Side-chain changes in a nanobody designed against an Acinetobacter DUF1871 protein

The target was a DUF1871 domain-containing protein from Acinetobacter, possibly just one domain of it: MNTEDKSDFFIHQLHEILLKDWDPKNIQKKPEFEDEYDSYIEDLLDIFAEENASQTQIVELLLYIEDTLSLKPNEKRAVSVADKIWQAFEEFIS

The starting binder was a nanobody (VHH) of 113 residues: QVQLQESGGGLVQAGGSLRLSCAASGNSISSKVMGWYRQAPGKEREFVAAIFVGGNTNYADSVKGRFTISRDNAKNTVYLQMNSLKPEDTAVYYCASGGRRYWGQGTQVTVSS

Predicted starting complex, target first:
């Protein structure tokens, strides 16, 4: 898989993880809202662009977003989702 | 790391408006989530508004429709436009970068009836 194909696949993985595994607003079954979380992909990419990127930063971002949406932060979900996002990142850079 | 300096606070009558500024130096804010928090005397610091790298904005329920967060990446500055101010908005307002990682020194907003 070439570099552009790997990048497209990684972005697709992030979209799917945010919508299907994270989904703090419970919108995945509402197709008119399936892009709801897509702008947060840029916030994730910024974490990965940093020299000291870490899985903890992803957990912190997810919990922060939940709090700013006036939702009760869900640490177990954030940790599980961050692990999936980190695994996708590791596949991307392999 | 980033240094944040808030300005634009002051005394204002209820129903009035203020615009707070948060000038950043040291690092660019274009790749960081930026936010505003506030703390009234004797209370915990509470979330007010955030603007994300991707452009999403989120607000506390108590300020929705009255406050607007924005950023000017060329000036490395974040703003909080506060309209229809109420005495309950009286607090020290803090700018934050990276969620809750880096904080400014705060600017006092006092809303009198």
């Amino acid at each position: 898989m070439n570099t552009e194909d790997k990048s497209d696949f990684f972005i697709h993985q992030l979209h799917e993880i945010l919508l299907k595994d994270w989904d703090p607003k419970n919108i995945q079954k509402k197709p008119e809202f399936e892009d709801e979380y897509d702008s947060y992909i840029e916030d994730l990419l910024d974490i990965f662009a940093e020299e000291n990127a870490s899985q903890t930063q992803i957990v912190e971002l997810l919990l922060y977003i939940e709090d700013t949406l006036s939702l009760k932060p869900n640490e177990k979900r954030a940790v599980s989702v961050a692990d999936k996002i980190w695994q996708a990142f590791e596949e991307f850079i392999s | 790391q980033v240094q944040l300096q808030e300005s634009g606070g002051g005394l204002v009558q209820a129903g009035g408006s203020l615009r707070l500024s948060c000038a950043a130096s040291g690092n660019s804010i274009s790749s960081k989530v930026m936010g505003w928090y506030r703390q009234a005397p004797g209370k915990e610091r509470e979330f007010v508004a955030a603007i994300f790298v991707g452009g999403n904005t989120n607000y506390a329920d108590s300020v929705k429709g009255r406050f607007t967060i924005s950023r000017d990446n060329a000036k490395n500055t974040v703003y909080l436009q506060m309209n229809s101010l109420k005495p309950e908005d009286t607090a020290v307002y803090y700018c934050a970068s990276g969620g809750r990682r880096y904080w400014g020194q705060g600017t006092q907003v006092t809303v009198s009836s």

The site lay mostly on helices. One stretch of the target presented Ser39 and Tyr40 alongside the acidic Glu42, Asp43 and Asp46, with Glu50 in a loop beyond. Another presented Tyr64, Ile65, Asp67, Thr68 and Leu69. The nanobody's first two binding loops, CDR1 and CDR2, reached both stretches, while CDR3 and the framework met the second. Residues are numbered sequentially along each chain, not by an antibody scheme.

All structures, and all judgments of whether binding rose, fell or held, were computed rather than measured. Each mutant was made from, and compared with, the current lead, meaning the best design up to that point.

Predicted affinity for the V53T mutant went up. In CDR2, Val53 had rested against the target's Glu42 and Asp43, with a backbone hydrogen bond to Asp43. Threonine kept that bond, added hydrogen bonds to Asp43 and Asp46, and packed against Asp46. It is shaped much like valine but has a hydroxyl in place of one methyl, which probably suited these acidic neighbours. This mutant became the current lead.

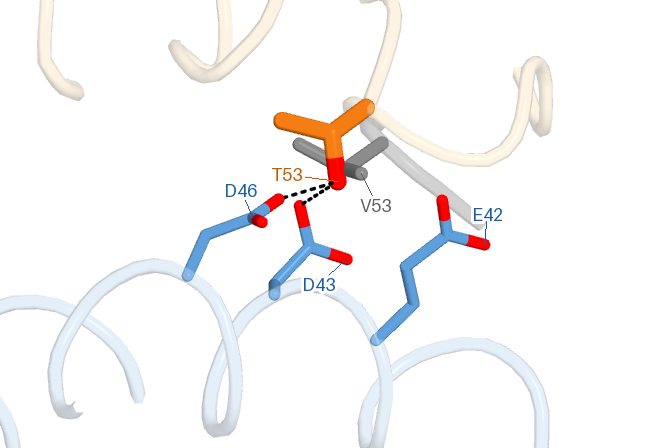
V53T is shown with the old side chain in gray, the new one in orange and the target's Glu42, Asp43 and Asp46 in blue. The close-ups each come from a single predicted structure, whose polar contacts are dashed; only those that persist from model to model count as bonds in the text.

When N58F was introduced, the modelled complex was far weaker. Asn58 in CDR2 had hydrogen-bonded to the target's Tyr40 and Thr68, whereas phenylalanine only leaned on Thr68. The binder's Thr53 also lost its bond to Asp46. New contacts elsewhere, with the target's Leu63, Tyr64 and Thr68, apparently could not make up for the missing polar interactions, and Asn58 stayed.

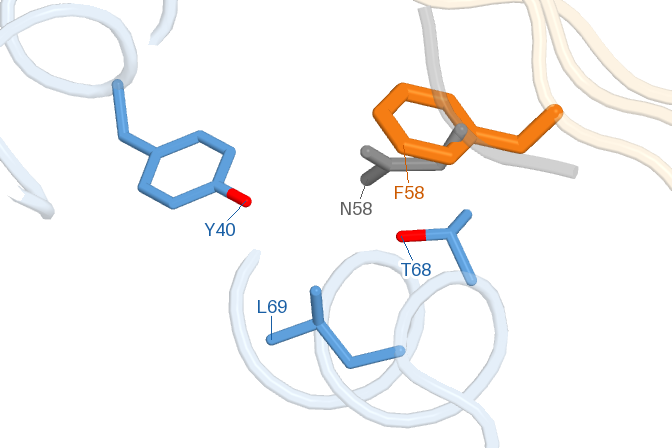
N58F is shown beside the target's Tyr40, Thr68 and Leu69.

T53G, within CDR2, was predicted to disfavor binding strongly. Glycine preserved the backbone bond to the target's Asp43 but had no side chain to bond with Asp43 or Asp46, and the binder's Ser31 lost touch with Asp46. Added loop flexibility may have compounded the loss. The lead kept its threonine.

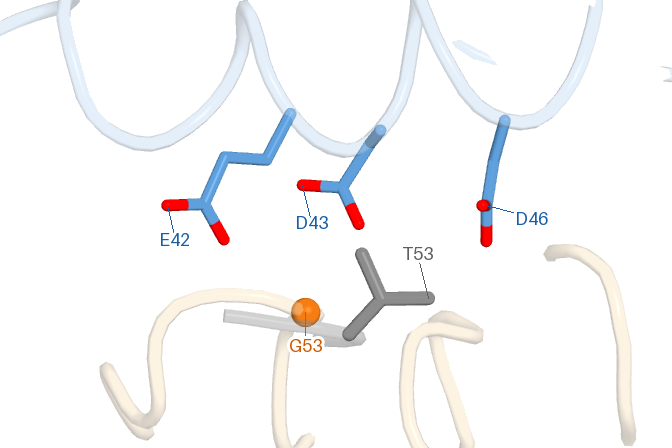
T53G is shown with the target's Glu42, Asp43 and Asp46.

With G99A, recognition of the target was expected to deteriorate. Gly99 in CDR3 had only grazed the target's Tyr64, and alanine's methyl group now packed against it. No contact was lost, so the contacts did not explain the decline. The substitution was dropped.

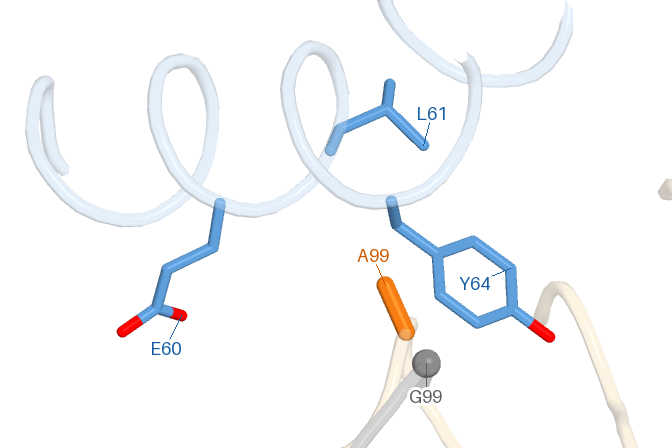
G99A is shown near the target's Glu60, Leu61 and Tyr64.

The binder with G99M was predicted to outbind the current lead by a wide margin. Where glycine had scarcely reached the target, methionine lay against Glu60, Leu61 and Tyr64. The binder's Phe52 also met Leu61, and its framework Tyr37 regained a hydrogen bond to Tyr64 seen in the starting design. A long, flexible, nonpolar side chain probably filled space that alanine was too short to use. The lead now carried V53T/G99M.

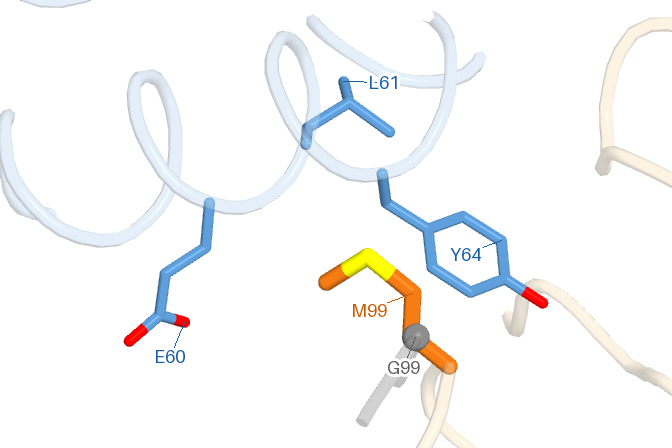
G99M is shown near the target's Glu60, Leu61 and Tyr64.

N58A/Y59N seemed to diminish computed affinity greatly. In CDR2, Ala58 still touched the target's Thr68 but gave up the hydrogen bonds to Tyr40 and Thr68 and the packing against Leu69. The binder's Tyr59 had only brushed Thr68 and Ser70, and asparagine there made no lasting contact. Losing the Asn58 amide was a plausible cause, though the two effects could not be separated. Neither substitution was kept.

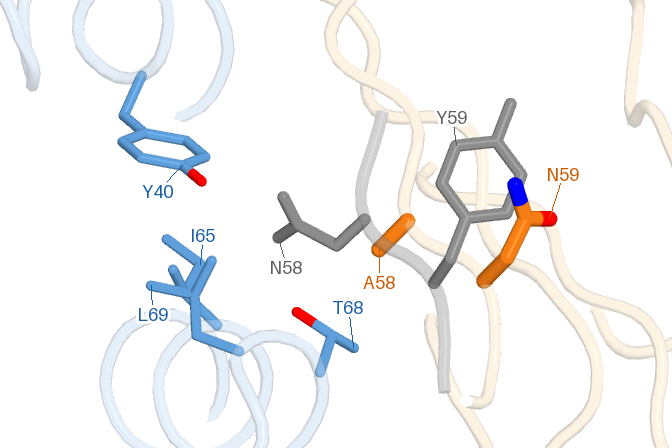
N58A/Y59N is shown with the target's Tyr40, Ile65, Thr68 and Leu69.

Predicted affinity for the F52L mutant fell sharply. Phe52 in CDR2 had spanned both stretches of the target, contacting Tyr40, Asp43, Leu61, Tyr64 and Ile65. Leucine fell short of Leu61 and Tyr64. The binder also lost the salt bridge from its Lys32 to Glu50 and the hydrogen bond from its Asn58 to Tyr40, suggesting that the broad ring helped seat the surrounding interface. Phe52 was retained.

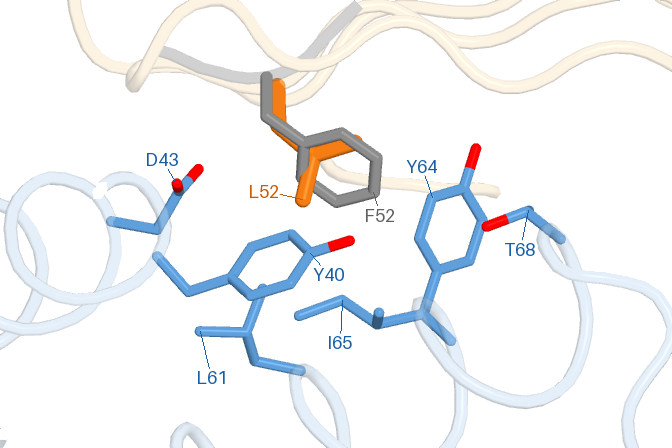
F52L is shown among the target's Tyr40, Asp43, Leu61, Tyr64, Ile65 and Thr68.

When G35Y was introduced, the complex was predicted to be much weaker. Gly35 in CDR1 had sat just within reach of the target's Tyr64. The mutant could not be placed reliably on the target, so its contacts were unknown, but there may simply have been no room for a large ring. Glycine stayed.

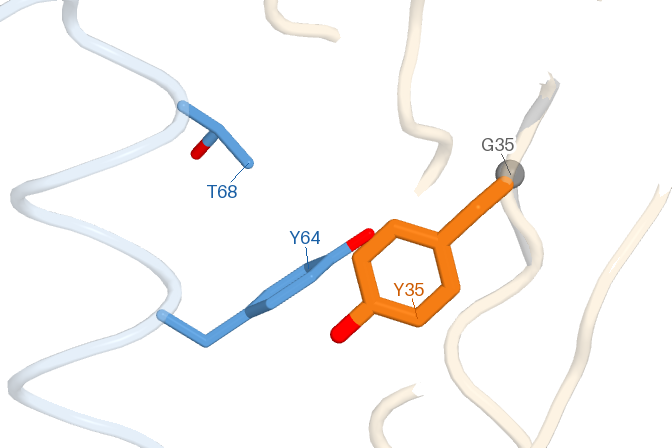
G35Y is laid onto the earlier design's pose, beside the target's Tyr64 and Thr68.

F52Y/T53V, within CDR2, heavily disfavored modelled binding. Tyr52 kept most of the ring's packing and hydrogen-bonded to the target's Thr68, but lost Leu61. Val53 gave up the side-chain bonds to the target's Asp43 and Asp46, and the binder's Ala50 shifted from Tyr64 to Thr68. Undoing the earlier gain at position 53 probably contributed, which left tyrosine's own effect uncertain. The pair was discarded.

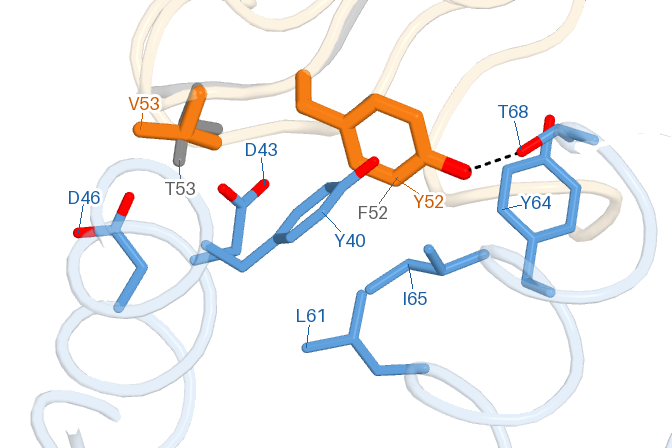
F52Y/T53V is shown with target residues including Asp43, Asp46, Leu61, Tyr64 and Thr68.

With N58Y, recognition was expected to deteriorate severely. No dependable arrangement of the complex emerged, and the lead was unchanged. Together with N58F, this suggested that an aromatic ring, even one bearing a hydroxyl, could not replace the compact amide that bonded to the target's Tyr40 and Thr68.

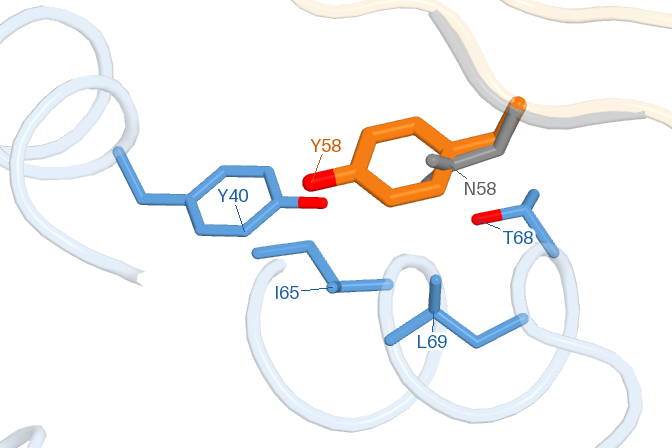
N58Y is laid onto the earlier design's pose, with the target's Tyr40, Ile65, Thr68 and Leu69.

The binder with R100G underperformed the current lead in predicted binding. Arg100 in CDR3 had lain against the target's Tyr64 and formed a salt bridge with Asp67, and glycine did neither. Arginine offers both a long chain for packing and a positive tip, and either may have mattered. It was kept.

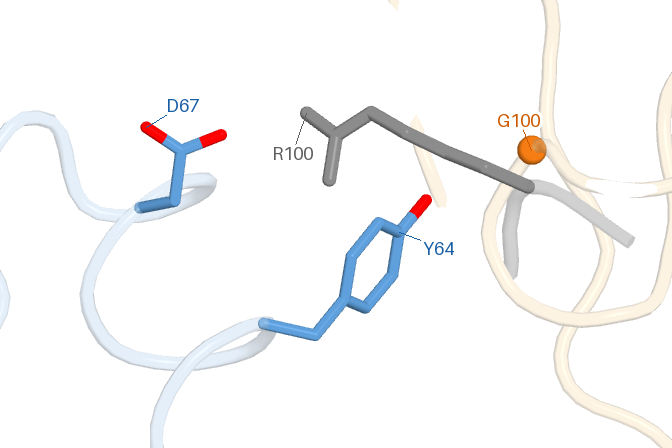
R100G is shown beside the target's Tyr64 and Asp67.

S31R seemed to leave computed affinity about the same. Ser31 in CDR1 had touched the target's Asp46, and arginine kept that contact while adding salt bridges to Glu42 and Asp46. The cost of shedding water and restraining a long side chain may have cancelled the attraction, as often happens with surface salt bridges. The substitution was not carried forward.

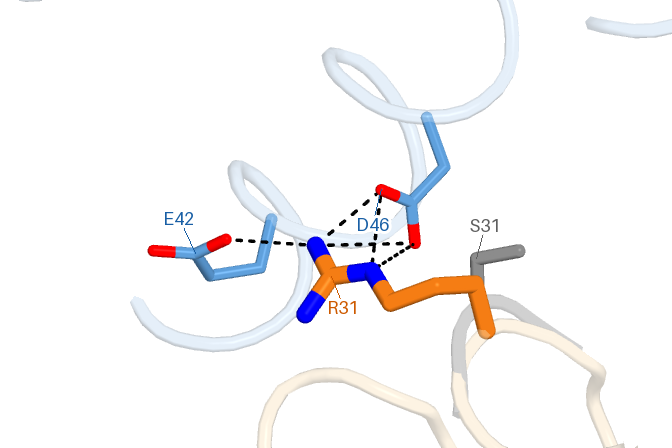
S31R is shown beside the target's Glu42 and Asp46.

Predicted affinity for the M99S mutant dropped steeply. Its placement on the target was too uncertain for contacts to be read. Small, polar serine presumably could not cover the target's Glu60, Leu61 and Tyr64 as methionine had, in keeping with the poorer showing of glycine and alanine there. Met99 remained.

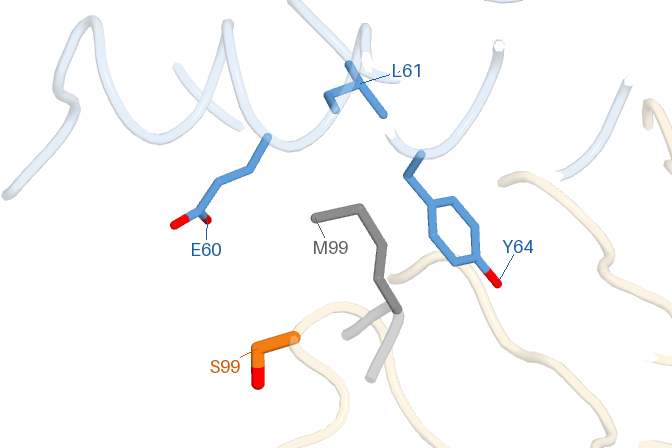
M99S is laid onto the earlier design's pose, near the target's Glu60, Leu61 and Tyr64.

When F52V/N56D was introduced, the computed complex was far weaker. It had no trustworthy geometry, so any explanation was tentative. Valine removed the central CDR2 ring, while aspartate put a negative charge near an acidic surface, where the binder's Asn56 had rested on the target's Tyr40. Either could have done harm, and neither was adopted.

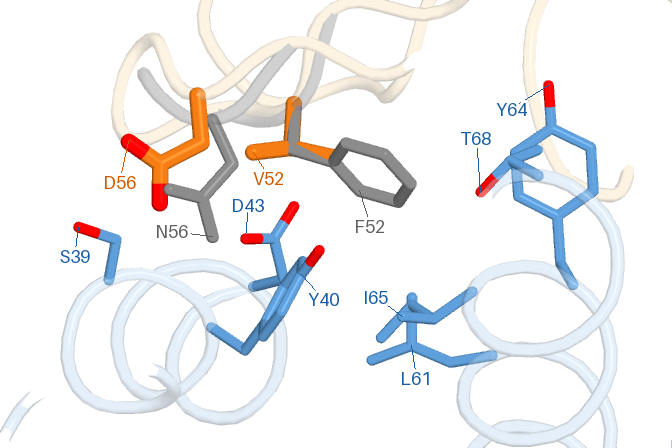
F52V/N56D is laid onto the earlier design's pose, with target residues including Ser39, Tyr40, Asp43 and Tyr64.

N56L, within CDR2, was predicted to disfavor binding. Leucine packed against the target's Ser39 as well as Tyr40, and the binder's Thr53 gained packing against Asp43, but its Phe52 lost Leu61. These shifts gave no clear explanation. A polar side chain may have suited the spot better, since Asn56 had hydrogen-bonded to Ser39 in the starting design. Asparagine stayed.

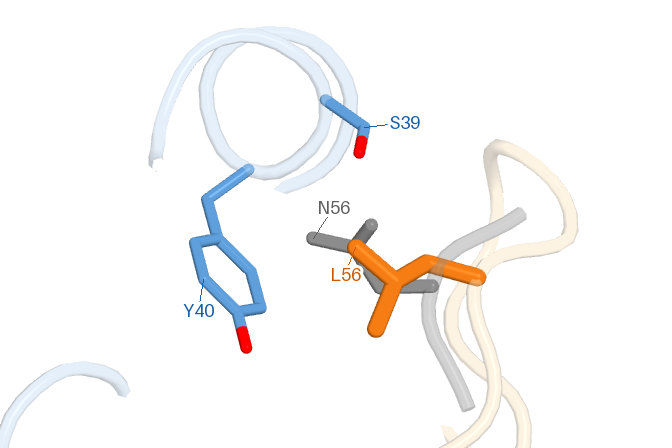
N56L is shown beside the target's Ser39 and Tyr40.

With V33L/G54A, recognition of the target was expected to improve. Leu33 in CDR1 lay against the target's Tyr64, as valine had. In CDR2, Gly54 had only skimmed the target's Ser39, Glu42 and Asp43, whereas alanine settled against Ser39 and Glu42. The binder's Lys32 gained a salt bridge to Asp46, and its Thr53 packed against Glu42 and Asp43. In exchange, Ser31 lost its contact with the target's Asp46, Thr53 its hydrogen bond to that residue, and Phe52 its contact with the target's Leu61. Slightly larger side chains may have made a closer overall fit, though neither could be credited alone. Both joined the current lead.

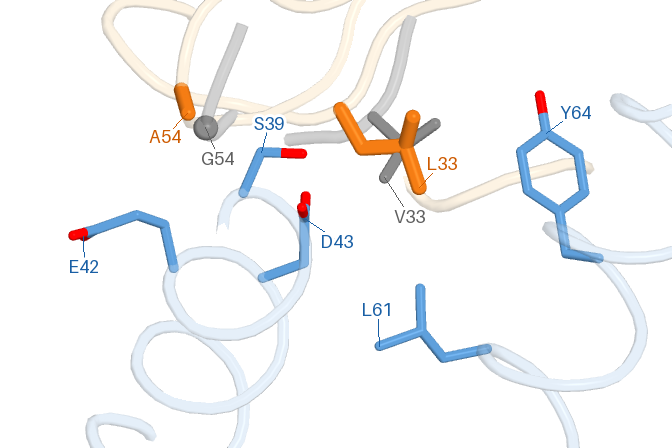
V33L/G54A is shown with the target's Ser39, Glu42, Asp43, Leu61 and Tyr64.

The binder with F52L, this time made from the updated lead, was predicted to underperform it badly. Leucine held on to the target's Tyr40 and Asp43 but lost Tyr64 and Ile65. The binder's Asn56 came away from Ser39, and its Asn58 again lost the hydrogen bond to Tyr40. The same result in a second background strengthened the case for the ring, and Phe52 stayed.

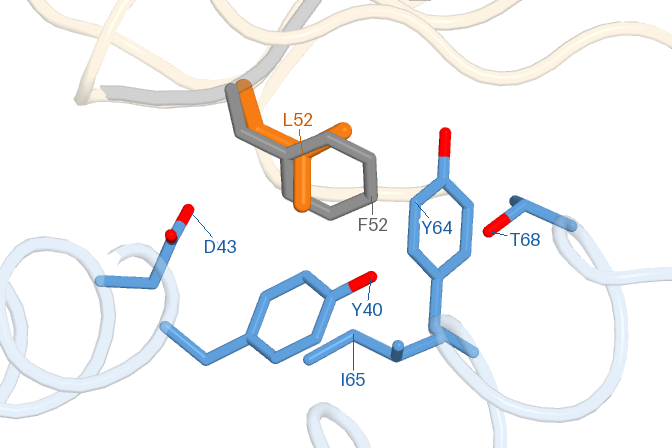
F52L is shown among the target's Tyr40, Asp43, Tyr64, Ile65 and Thr68.

K32F/A54N seemed to diminish modelled affinity greatly. Lys32 in CDR1 had formed salt bridges with the target's Asp46 and Glu50, while phenylalanine found no stable partner. Asn54 touched the target's Glu42 but no longer Ser39. Elsewhere in the binder, Tyr37 lost its bond to Tyr64, Ala50 moved from Tyr64 to Thr68, and Thr53 traded packing against Asp43 for a hydrogen bond to Asp46. Removing a positive charge from an acidic patch was a likely cause, but A54N may have shared the blame. The pair was rejected.

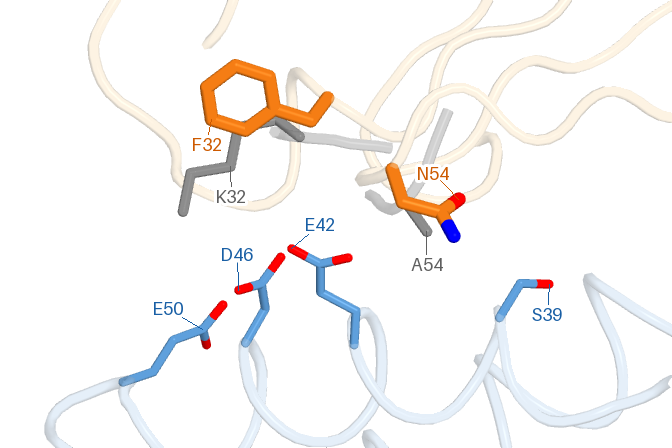
K32F/A54N is shown with the target's Ser39, Glu42, Asp46 and Glu50.

The best design overall carried V33L/V53T/G54A/G99M: QVQLQESGGGLVQAGGSLRLSCAASGNSISSKLMGWYRQAPGKEREFVAAIFTAGNTNYADSVKGRFTISRDNAKNTVYLQMNSLKPEDTAVYYCASGMRRYWGQGTQVTVSS

It was predicted to bind far better than the starting nanobody, and its interface was modelled with confidence. That interface also included a hydrogen bond from the binder's framework Asp61 to the target's Ser70, and a salt bridge from CDR3 Arg101 to the target's Glu60.

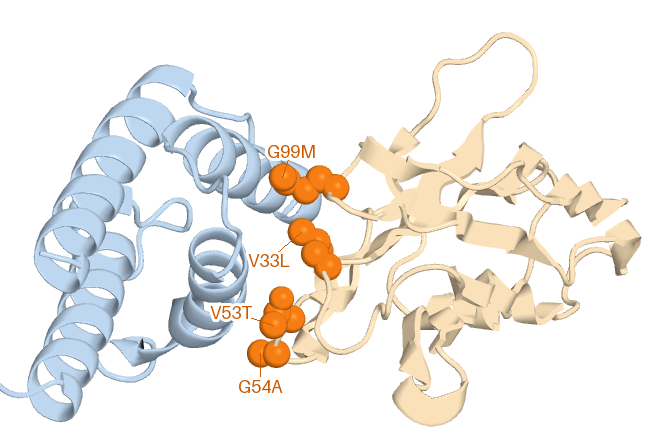
The whole final complex is shown with the target in pale blue, the binder in pale orange and the side chains that differ from the start as orange spheres.

For this target, the predictions favored a nonpolar centre built on two binder residues: phenylalanine at 52, spanning the target's Tyr40, Tyr64 and Ile65, and a long side chain such as methionine at 99, covering Glu60, Leu61 and Tyr64. The binder's Leu33, Tyr37 and Ala50 also gathered around Tyr64, while its Phe47 rested on Thr68.

Around that centre they favored compact polar groups, with threonine at 53 facing the target's Asp43, asparagine at 56 by Ser39, and asparagine at 58 bonding to Tyr40 and Thr68. Alanine at 54 was favored in company with Leu33. Positive charge suited position 100, opposite the target's Asp67, and probably 32, opposite Asp46 and Glu50, but brought no benefit at 31. The changes to avoid, by these predictions, were a smaller aliphatic residue at 52, a short side chain at 99, glycine at 53 or 100, leucine at 56, and a bulky ring at 35 or 58.